The target is a transcriptional regulator from Streptomycetaceae.

Target sequence: MPYDDSGWRNFGRLGANRSPENVRGGQALGAAMEEALSRQIREGGIRSPVTTNRGLNARLNYLDSDAGRQAMADAGIDVTPRTMKKWFDGTQQPLPANKEKIDTAYWNLRTERFLNNLGAFKQHLNNRGRGTSIEIHPINQDLVDEPARRRNLMGEQAHRFLPNVRYIWDDAVDAMREGDSEKLEEIWDDVIADLDSDWGAYTYVSYVGLGA

Starting nanobody, numbered sequentially along the chain: EVQLVESGGGLVQPGGSLRLSCAASGFTLSYYIMSWVRQAPGKGLEWIGRIYDDGSAAYNPSLKSLVTISRDNSKNTLYLQMNSLRAEDTATYYCARFNFKGISLLGNPVSSLDYWGQGTTVTVSS

The two are predicted to dock like this:
């Protein structure tokens, strides 16, 4: 299995939404990208527990702004400004319940920051020019309405693996950010066009996985 | 306390224009992704668009040519400008704040919204 080495380990584990209904390929790609973004946000953040001094202080440093204080209030922190200052100064530790709220505020603000600037996500999918692999899971064509229905392609043998897909990710991420689902379908159509005479059977899919 | 209050709805003739407002209190509006959503009578919720904290906006492709989202940070107020209104634009219009716990930008963007206003009703009729 030459491609099972490192590229396959996560395939299908973090794959697209499974649906009993027909799903347009661009919609499935969009869902896969949203899941990959969620994973990048979590895995690239502060992994030290908030219960440690390092984990707590790193989060407080991240939250040291008007936006950070608002995120803490939204997470349910209700302390005096003096107490808040003591947390940031390091002269008083938050109680365990407030540490949990600081953790929530941190992850919420980090997610908001990523959604406002998807440059890091573009870099992740472009992978220093190597791109990201796409796994395509076919749909039972009986679930596809006319006139889009095609003949079934040998059942489960119709799985496709597109290694190291390049050049689409900036446009795909921009389409995701802009809510431009039709652009994402155009991108999908370009991706599947290389599947020769069978490409029409991948306009609708059961789900899409990314090797990101 | 987070509150969102829409205003500016009313009766408008076909082809007309209308600007809706959403006054935010209890939070700084420009720190959050904000959305407009509408619900026509007897229909489901339809996402109109969102504005990011950098001021850029994204729109439902079917409405993109008809709407513009903006905000005034000094008034903590979000706006929806609508032009060339038709009877099918008759709906209750809501502003709402993005929930950062789940990311749904393309799938069901309405499911990502946690605080909603009461809505303001727009009726487009001759």
């Amino acid at each position: 299995m030459p491609y099972d080495d490192s590229g396959w380990r996560n395939f299908g584990r973090l794959g697209a939404n499974r649906s009993p209904e027909n799903v347009r390929g661009g919609q499935a790609l969009g869902a896969a990208m949203e899941e990959a973004l969620s994973r990048q946000i979590r895995e690239g953040g502060i992994r030290s527990p908030v219960t440690t001094n390092r984990g707590l202080n790193a989060r407080l440093n991240y939250l040291d702004s008007d936006a950070g204080r608002q995120a803490m209030a939204d997470a349910g922190i209700d302390v005096t400004p003096r107490t808040m200052k003591k947390w940031f100064d390091g002269t008083q530790q938050p109680l365990p319940a407030n540490k949990e709220k600081i953790d929530t505020a941190y992850w919420n603000l980090r997610t908001e920051r990523f959604l406002n600037n998807l440059g890091a996500f573009k870099q992740h999918l472009n992978n220093r020019g190597r791109g990201t692999s796409i796994e395509i899971h076919p749909i039972n064509q009986d679930l596809v309405d006319e006139p889009a229905r095609r003949r079934n392609l040998m059942g489960e043998q119709a799985h496709r693996f597109l290694p190291n897909v390049r050049y689409i990710w900036d446009d795909a991420v921009d389409a995701m950010r802009e809510g431009d689902s039709e652009k994402l379908e155009e991108i999908w159509d370009d991706v599947i066009a290389d599947l020769d005479s069978d490409w029409g059977a991948y306009t609708y899919v059961s789900y899409v996985g990314l090797g990101a | 306390e987070v509150q969102l209050v829409e205003s500016g709805g009313g009766l408008v003739q076909p082809g007309g224009s209308l600007r809706l407002s959403c006054a935010a209190s209890g939070f700084t509006l420009s720190y959050y992704i904000m959305s407009w959503v509408r619900q026509a009578p007897g229909k489901g919720l339809e996402w109109i668009g969102r504005i990011y904290d950098d001021g850029s906006a994204a729109y439902n492709p079917s409405l993109k040519s008809l709407v513009t989202i903006s905000r005034d940070n000094s008034k903590n107020t979000l706006y929806l400008q609508m032009n060339s209104l038709r009877a099918e634009d008759t709906a209750t219009y809501y502003c709402a704040r993005f929930n950062f716990k789940g990311i749904s930008l393309l799938g069901n963007p309405v499911s990502s919204l946690d605080y909603w206003g009461q809505g303001t009703t727009v009726t487009v009729s001759s």

All structures and effects on binding described here are computed, not measured.

## L105Y

Q: L105, in the binder's CDR3, lies against target M176 and makes a backbone hydrogen bond to target E34. Would L105Y disrupt binding?

A: Yes, predicted binding is severely disrupted, and the starting design remains the parent, the best design so far. The model finds no reliable placement for the variant. Tyrosine's longer, rigid, hydroxyl-tipped side chain may not fit the space that leucine occupies.

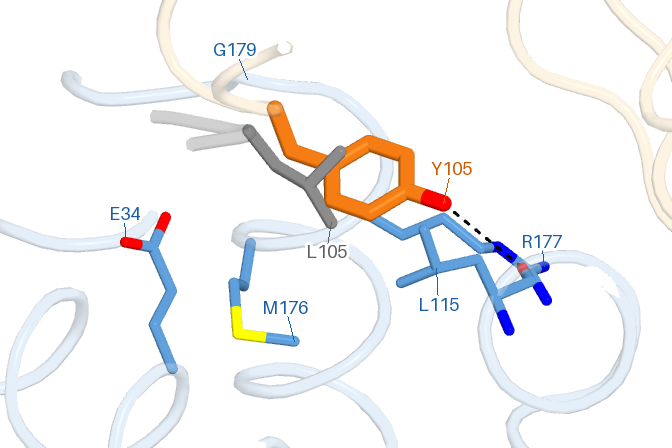
L105Y near target E34 and M176, with the old side chain gray, the new one orange and target residues blue. In every panel, a dashed line is a polar contact in that particular model; the discussion ignores those that don't recur across predictions.

## Y52L

Q: Y52 in CDR2 rests on target L115, N116 and R177 and hydrogen-bonds to the R177 backbone. Can the Y52L variant out-bind the parent?

A: No, it is predicted to fall far short. How it would sit on the target is uncertain. Leucine is hydrophobic but has neither the broad ring nor the hydroxyl, so it probably gives up both packing and the hydrogen bond.

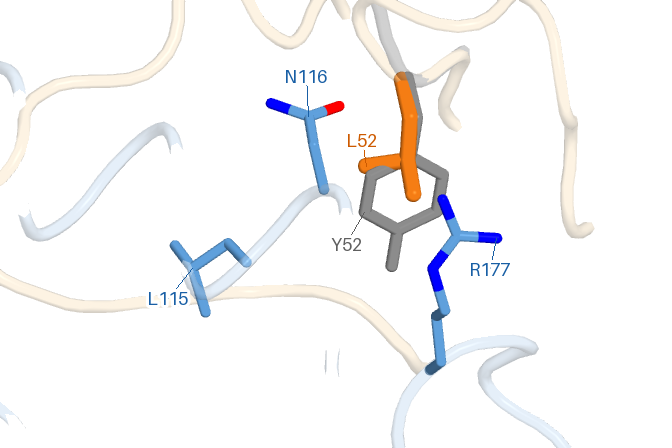
Y52L overlaid on the parent's pose, beside target L115, N116 and R177.

## L106G

Q: L106 in CDR3 touches target M176 and G179, while its backbone hydrogen-bonds to target E34. Is binding worse or better with L106G?

A: Neither; predicted binding is about the same, and the mutation is not kept. Glycine loses the side-chain packing but preserves the bond to E34. Elsewhere, binder D53 gains contact with target E112 and binder I103 with E34, while binder Y31 leaves target D66. The leucine side chain seems dispensable, though these shifts may offset its loss.

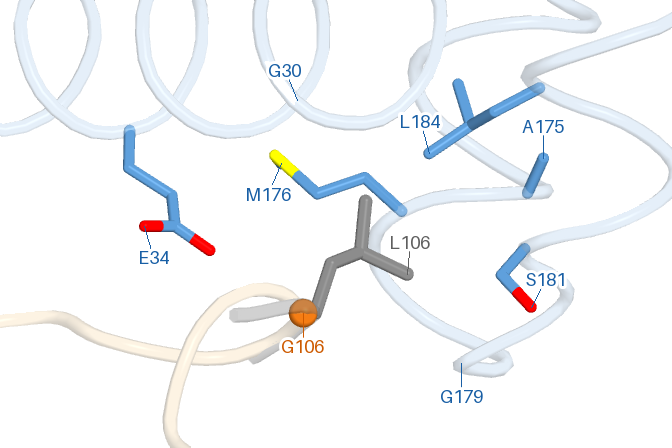
L106G with target E34, M176 and G179.

## I33Y

Q: I33 in CDR1 makes a hydrophobic contact with target L115. Would I33Y disrupt binding?

A: Yes, modelled binding drops sharply, and no trustworthy complex emerges. Binder Y52, F98, F100 and I103 also gather around L115, so there may be no room for another aromatic ring.

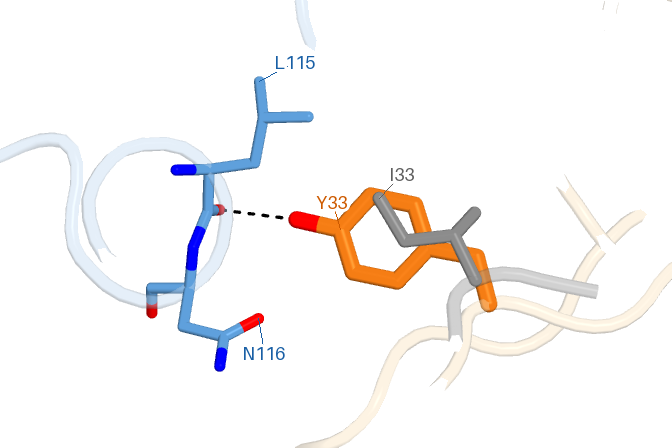
I33Y next to target L115 and N116.

## R50S

Q: R50 in CDR2 hydrogen-bonds to the backbone of target R177. Can the R50S variant out-bind the parent?

A: No, its computed binding is far weaker, with no well-defined docking position. R177 lies near the end of a helix, where exposed backbone carbonyls suit a positively charged hydrogen-bond donor. Serine is uncharged and probably too short to reach them.

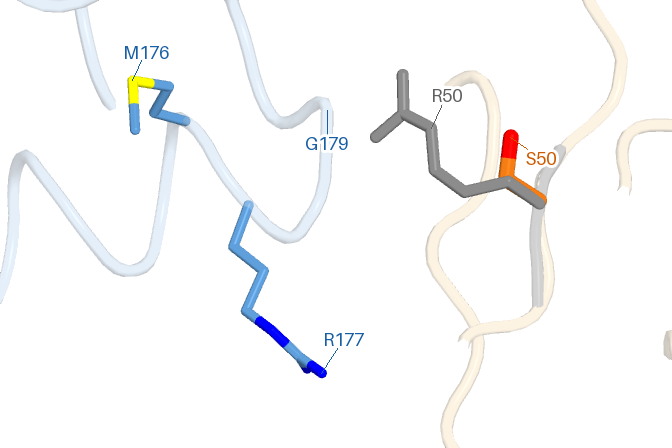
R50S overlaid on the parent's pose, near target M176, R177 and G179.

## L106K

Q: Binder L106 offers a nonpolar side chain to target M176 and G179 and a backbone hydrogen bond to target E34. Is binding worse or better with L106K?

A: Much worse, by prediction, and the model cannot place the variant with confidence. Since glycine is tolerated here, losing leucine is unlikely to be the cause. More plausibly, lysine puts a long, charged side chain into a partly nonpolar site.

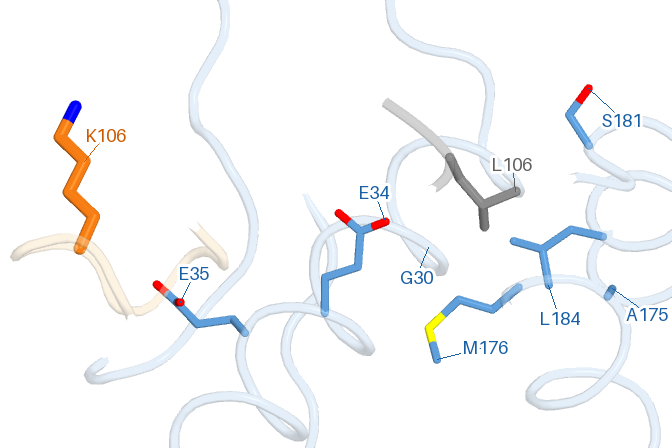
L106K overlaid on the parent's pose, among target E34, M176, S181 and L184.

## D54T

Q: D54 in CDR2 forms a salt bridge with target R177. Would D54T disrupt binding?

A: Yes, binding is expected to weaken, and the bound arrangement becomes uncertain. Threonine can form hydrogen bonds but has no negative charge to pair with arginine, so the missing salt bridge is the likely cost.

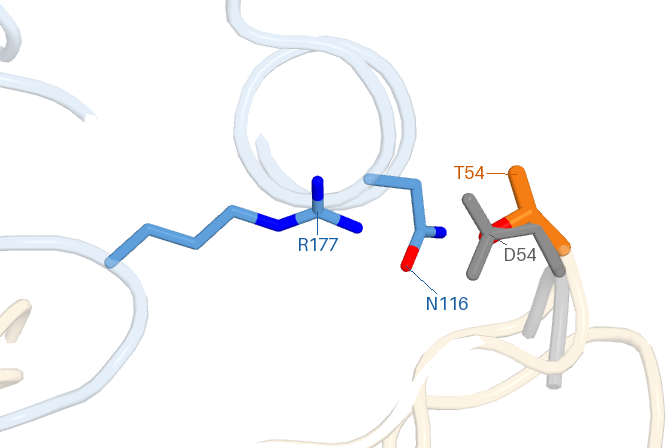
D54T beside target N116 and R177.

## Y52Q

Q: Binder Y52 spans target L115, N116 and R177 and hydrogen-bonds to the backbone of the last. Can the Y52Q variant out-bind the parent?

A: No, it falls far behind in predicted binding and has no dependable pose. Glutamine can donate a hydrogen bond, yet it substitutes poorly, as hydrophobic leucine does. This suggests that the site needs the rigid aromatic ring, perhaps together with its hydroxyl.

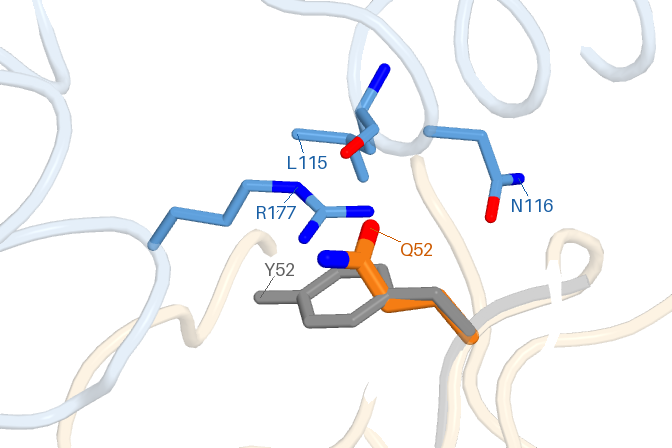
Y52Q overlaid on the parent's pose, with target L115, N116 and R177.

## I103R

Q: I103 in CDR3 nestles against target L37, T111 and L115. Is binding worse or better with I103R?

A: Predicted binding is far worse, and the complex is too uncertain for its contacts to be read. This largely hydrophobic patch between helices probably cannot accommodate arginine's length or compensate for burying its charge.

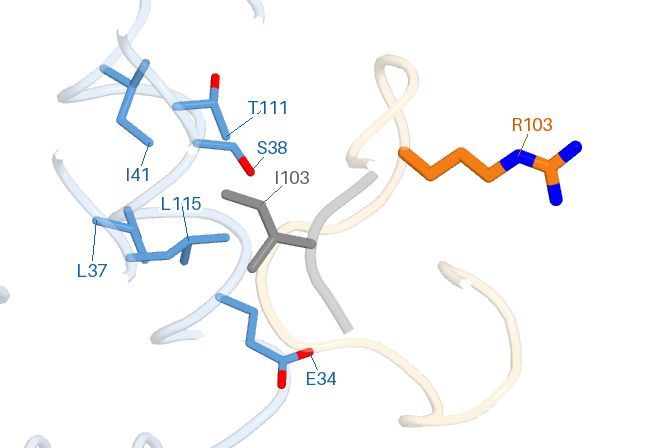
I103R overlaid on the parent's pose, facing target L37, T111 and L115.

## K101R

Q: K101 in CDR3 only grazes target N108. Would K101R disrupt binding?

A: No, it enhances predicted binding, and this variant becomes the parent. R101 keeps the positive charge but makes no consistent contact with the target, so its contacts do not explain the gain.

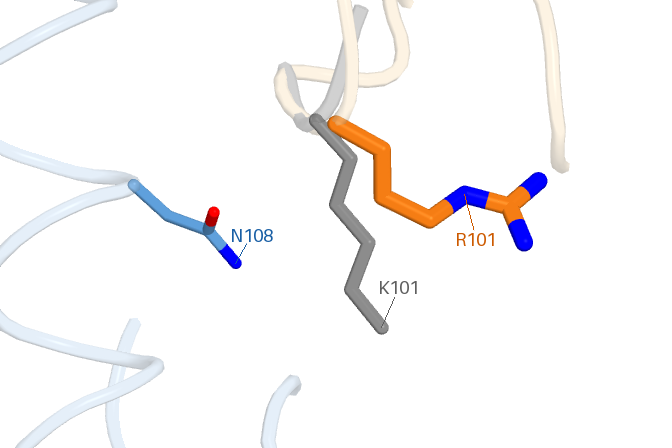
K101R with target N108.

## L106K with R101 in place

Q: In the new parent, binder L106 still meets target M176 and G179 and bonds through its backbone to target E34. Can the L106K variant out-bind this parent?

A: No, it is again predicted to fall far short, without a credible bound position. K101R does not rescue it, consistent with a local mismatch between lysine and this part of the target.

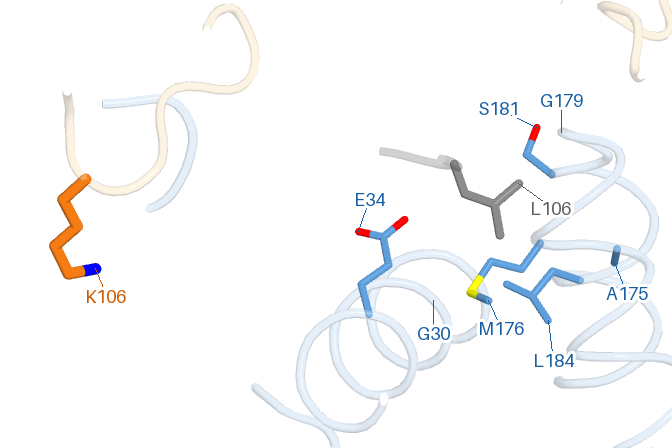
L106K overlaid on the parent's pose, near target E34, M176 and G179.

## I33N

Q: In the current parent, binder I33 touches target E112, L115 and N116, and its backbone hydrogen-bonds to E112. Is binding worse or better with I33N?

A: Far worse in the model, which leaves the variant's placement unresolved. Asparagine is fairly close to isoleucine in size, but its polar amide is likely a poor partner for L115. Together with I33Y, this points to a need for a compact, nonpolar side chain.

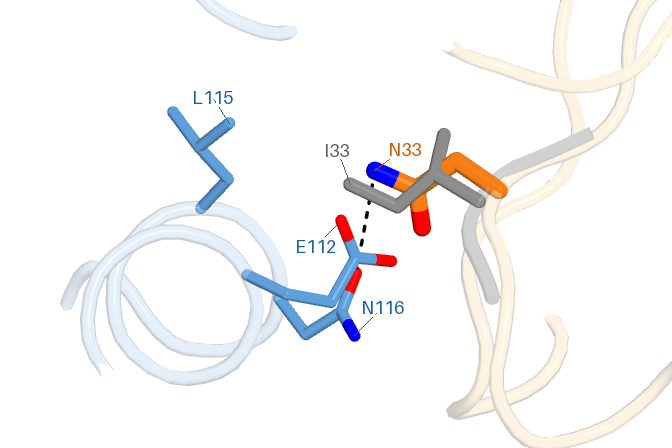
I33N beside target E112, L115 and N116.

## G26H

Q: G26 in CDR1 makes a backbone hydrogen bond to target Q70. Would G26H disrupt binding?

A: Yes, computed binding declines. H26 loses the hydrogen bond and only brushes Q70, although binder L106 gains contact with target G30. Glycine can adopt backbone angles that are difficult for other residues, which may be what lets this stretch of loop reach Q70.

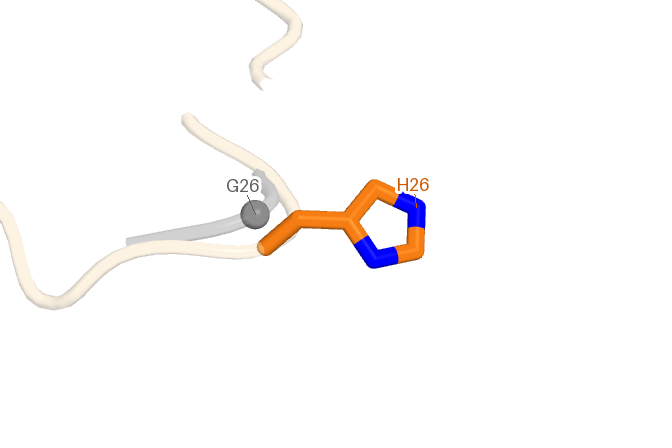
G26H, with no target residue close enough to be drawn.

## Y32T

Q: Y32 in CDR1 leans on target Q70 and hydrogen-bonds to target D74. Can the Y32T variant out-bind the parent?

A: Yes, by a wide predicted margin, and Y32T joins K101R in the parent. T32 gives up tyrosine's contacts and makes a backbone hydrogen bond to target E112, while binder I33 loses its own. Target Q70 loses contact with binder F27 but gains packing from Y31 and a hydrogen bond from the T28 backbone, and binder D53 settles against E112. The smaller side chain may let CDR1 lie more comfortably along the target.

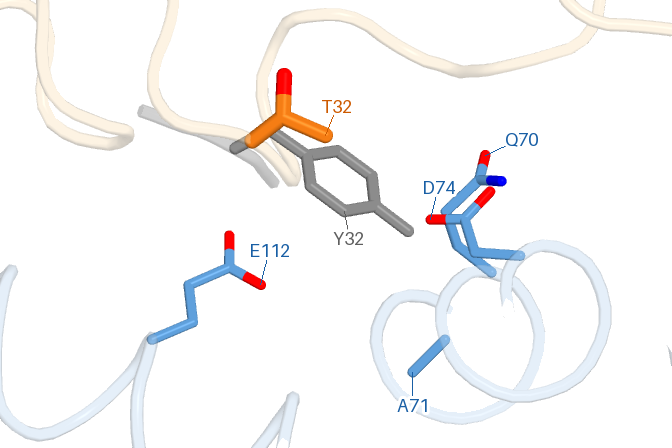
Y32T with target Q70, D74 and E112.

## T32H

Q: Binder T32 engages target E112 through a backbone hydrogen bond. Is binding worse or better with T32H?

A: Predicted binding is much worse, so threonine stays. H32 keeps that bond and adds one to target D74, while binder I103 loses contact with target E34 and binder L106 with target S181. Histidine and tyrosine both reach D74 yet trail threonine, suggesting that a small side chain matters more here than that hydrogen bond.

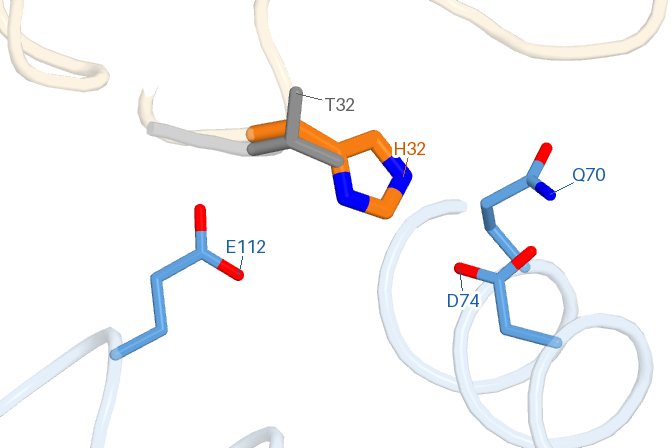
T32H near target Q70, D74 and E112.

## I103L

Q: Binder I103 now fits against target E34, L37, T111 and L115. Would I103L disrupt binding?

A: Yes, the predicted loss is large, and isoleucine is retained. Leucine still touches L37 and L115 but loses E34 and T111, while binder L106 trades target S181 for G30. The two side chains are isomers that branch at different carbons, so the patch appears to select for shape as well as hydrophobicity.

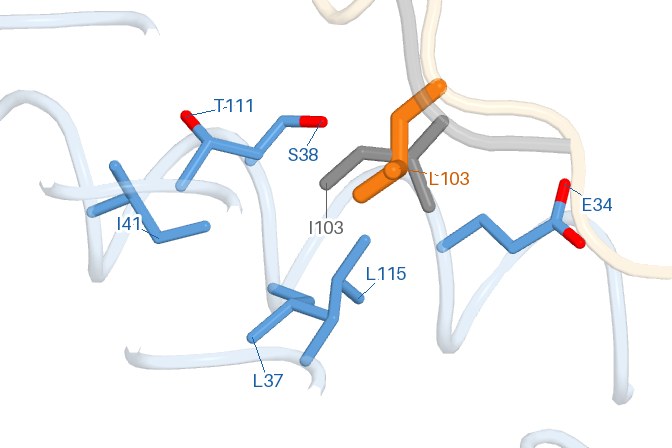
I103L among target E34, L37, T111 and L115.

## The final design

The best design carries Y32T/K101R and is predicted to bind far better than the starting nanobody, with a confidently modelled interface.

Final sequence: EVQLVESGGGLVQPGGSLRLSCAASGFTLSYTIMSWVRQAPGKGLEWIGRIYDDGSAAYNPSLKSLVTISRDNSKNTLYLQMNSLRAEDTATYYCARFNFRGISLLGNPVSSLDYWGQGTTVTVSS

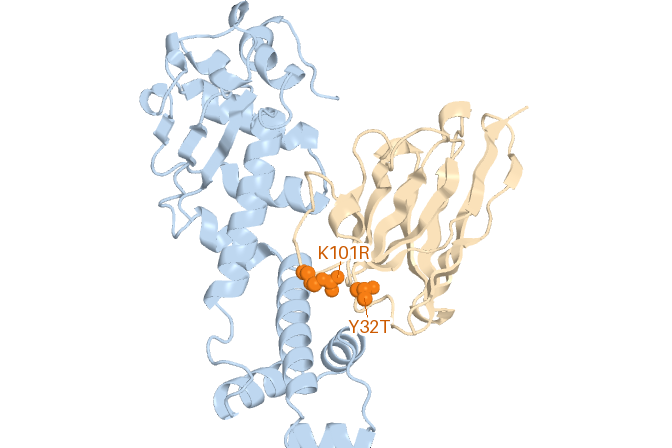
The whole final complex, with the target pale blue, the binder pale orange and the Y32T/K101R side chains as orange spheres.

## What the target wants

The predictions favor a closely fitted hydrophobic cluster around target L115, formed by binder I33, Y52, F98, F100 and I103, although the phenylalanines are untested. Of the residues tried, isoleucine is best at 33 and 103 and tyrosine at 52. Around target R177, they favor a long hydrogen-bond donor at binder 50 and a negative charge at 54.

In CDR1, the predictions favor glycine at 26 and threonine over a ring at 32. In CDR3, they prefer arginine to lysine at 101, for unclear reasons, and leucine to tyrosine at 105. The backbones of binder 105 and 106 hydrogen-bond to target E34, and 106 tolerates glycine but not lysine. The changes to avoid, on these predictions, are positive charge at 103 or 106, extra bulk at 33 or 105, polarity at 33, and even a shift in branching at 103.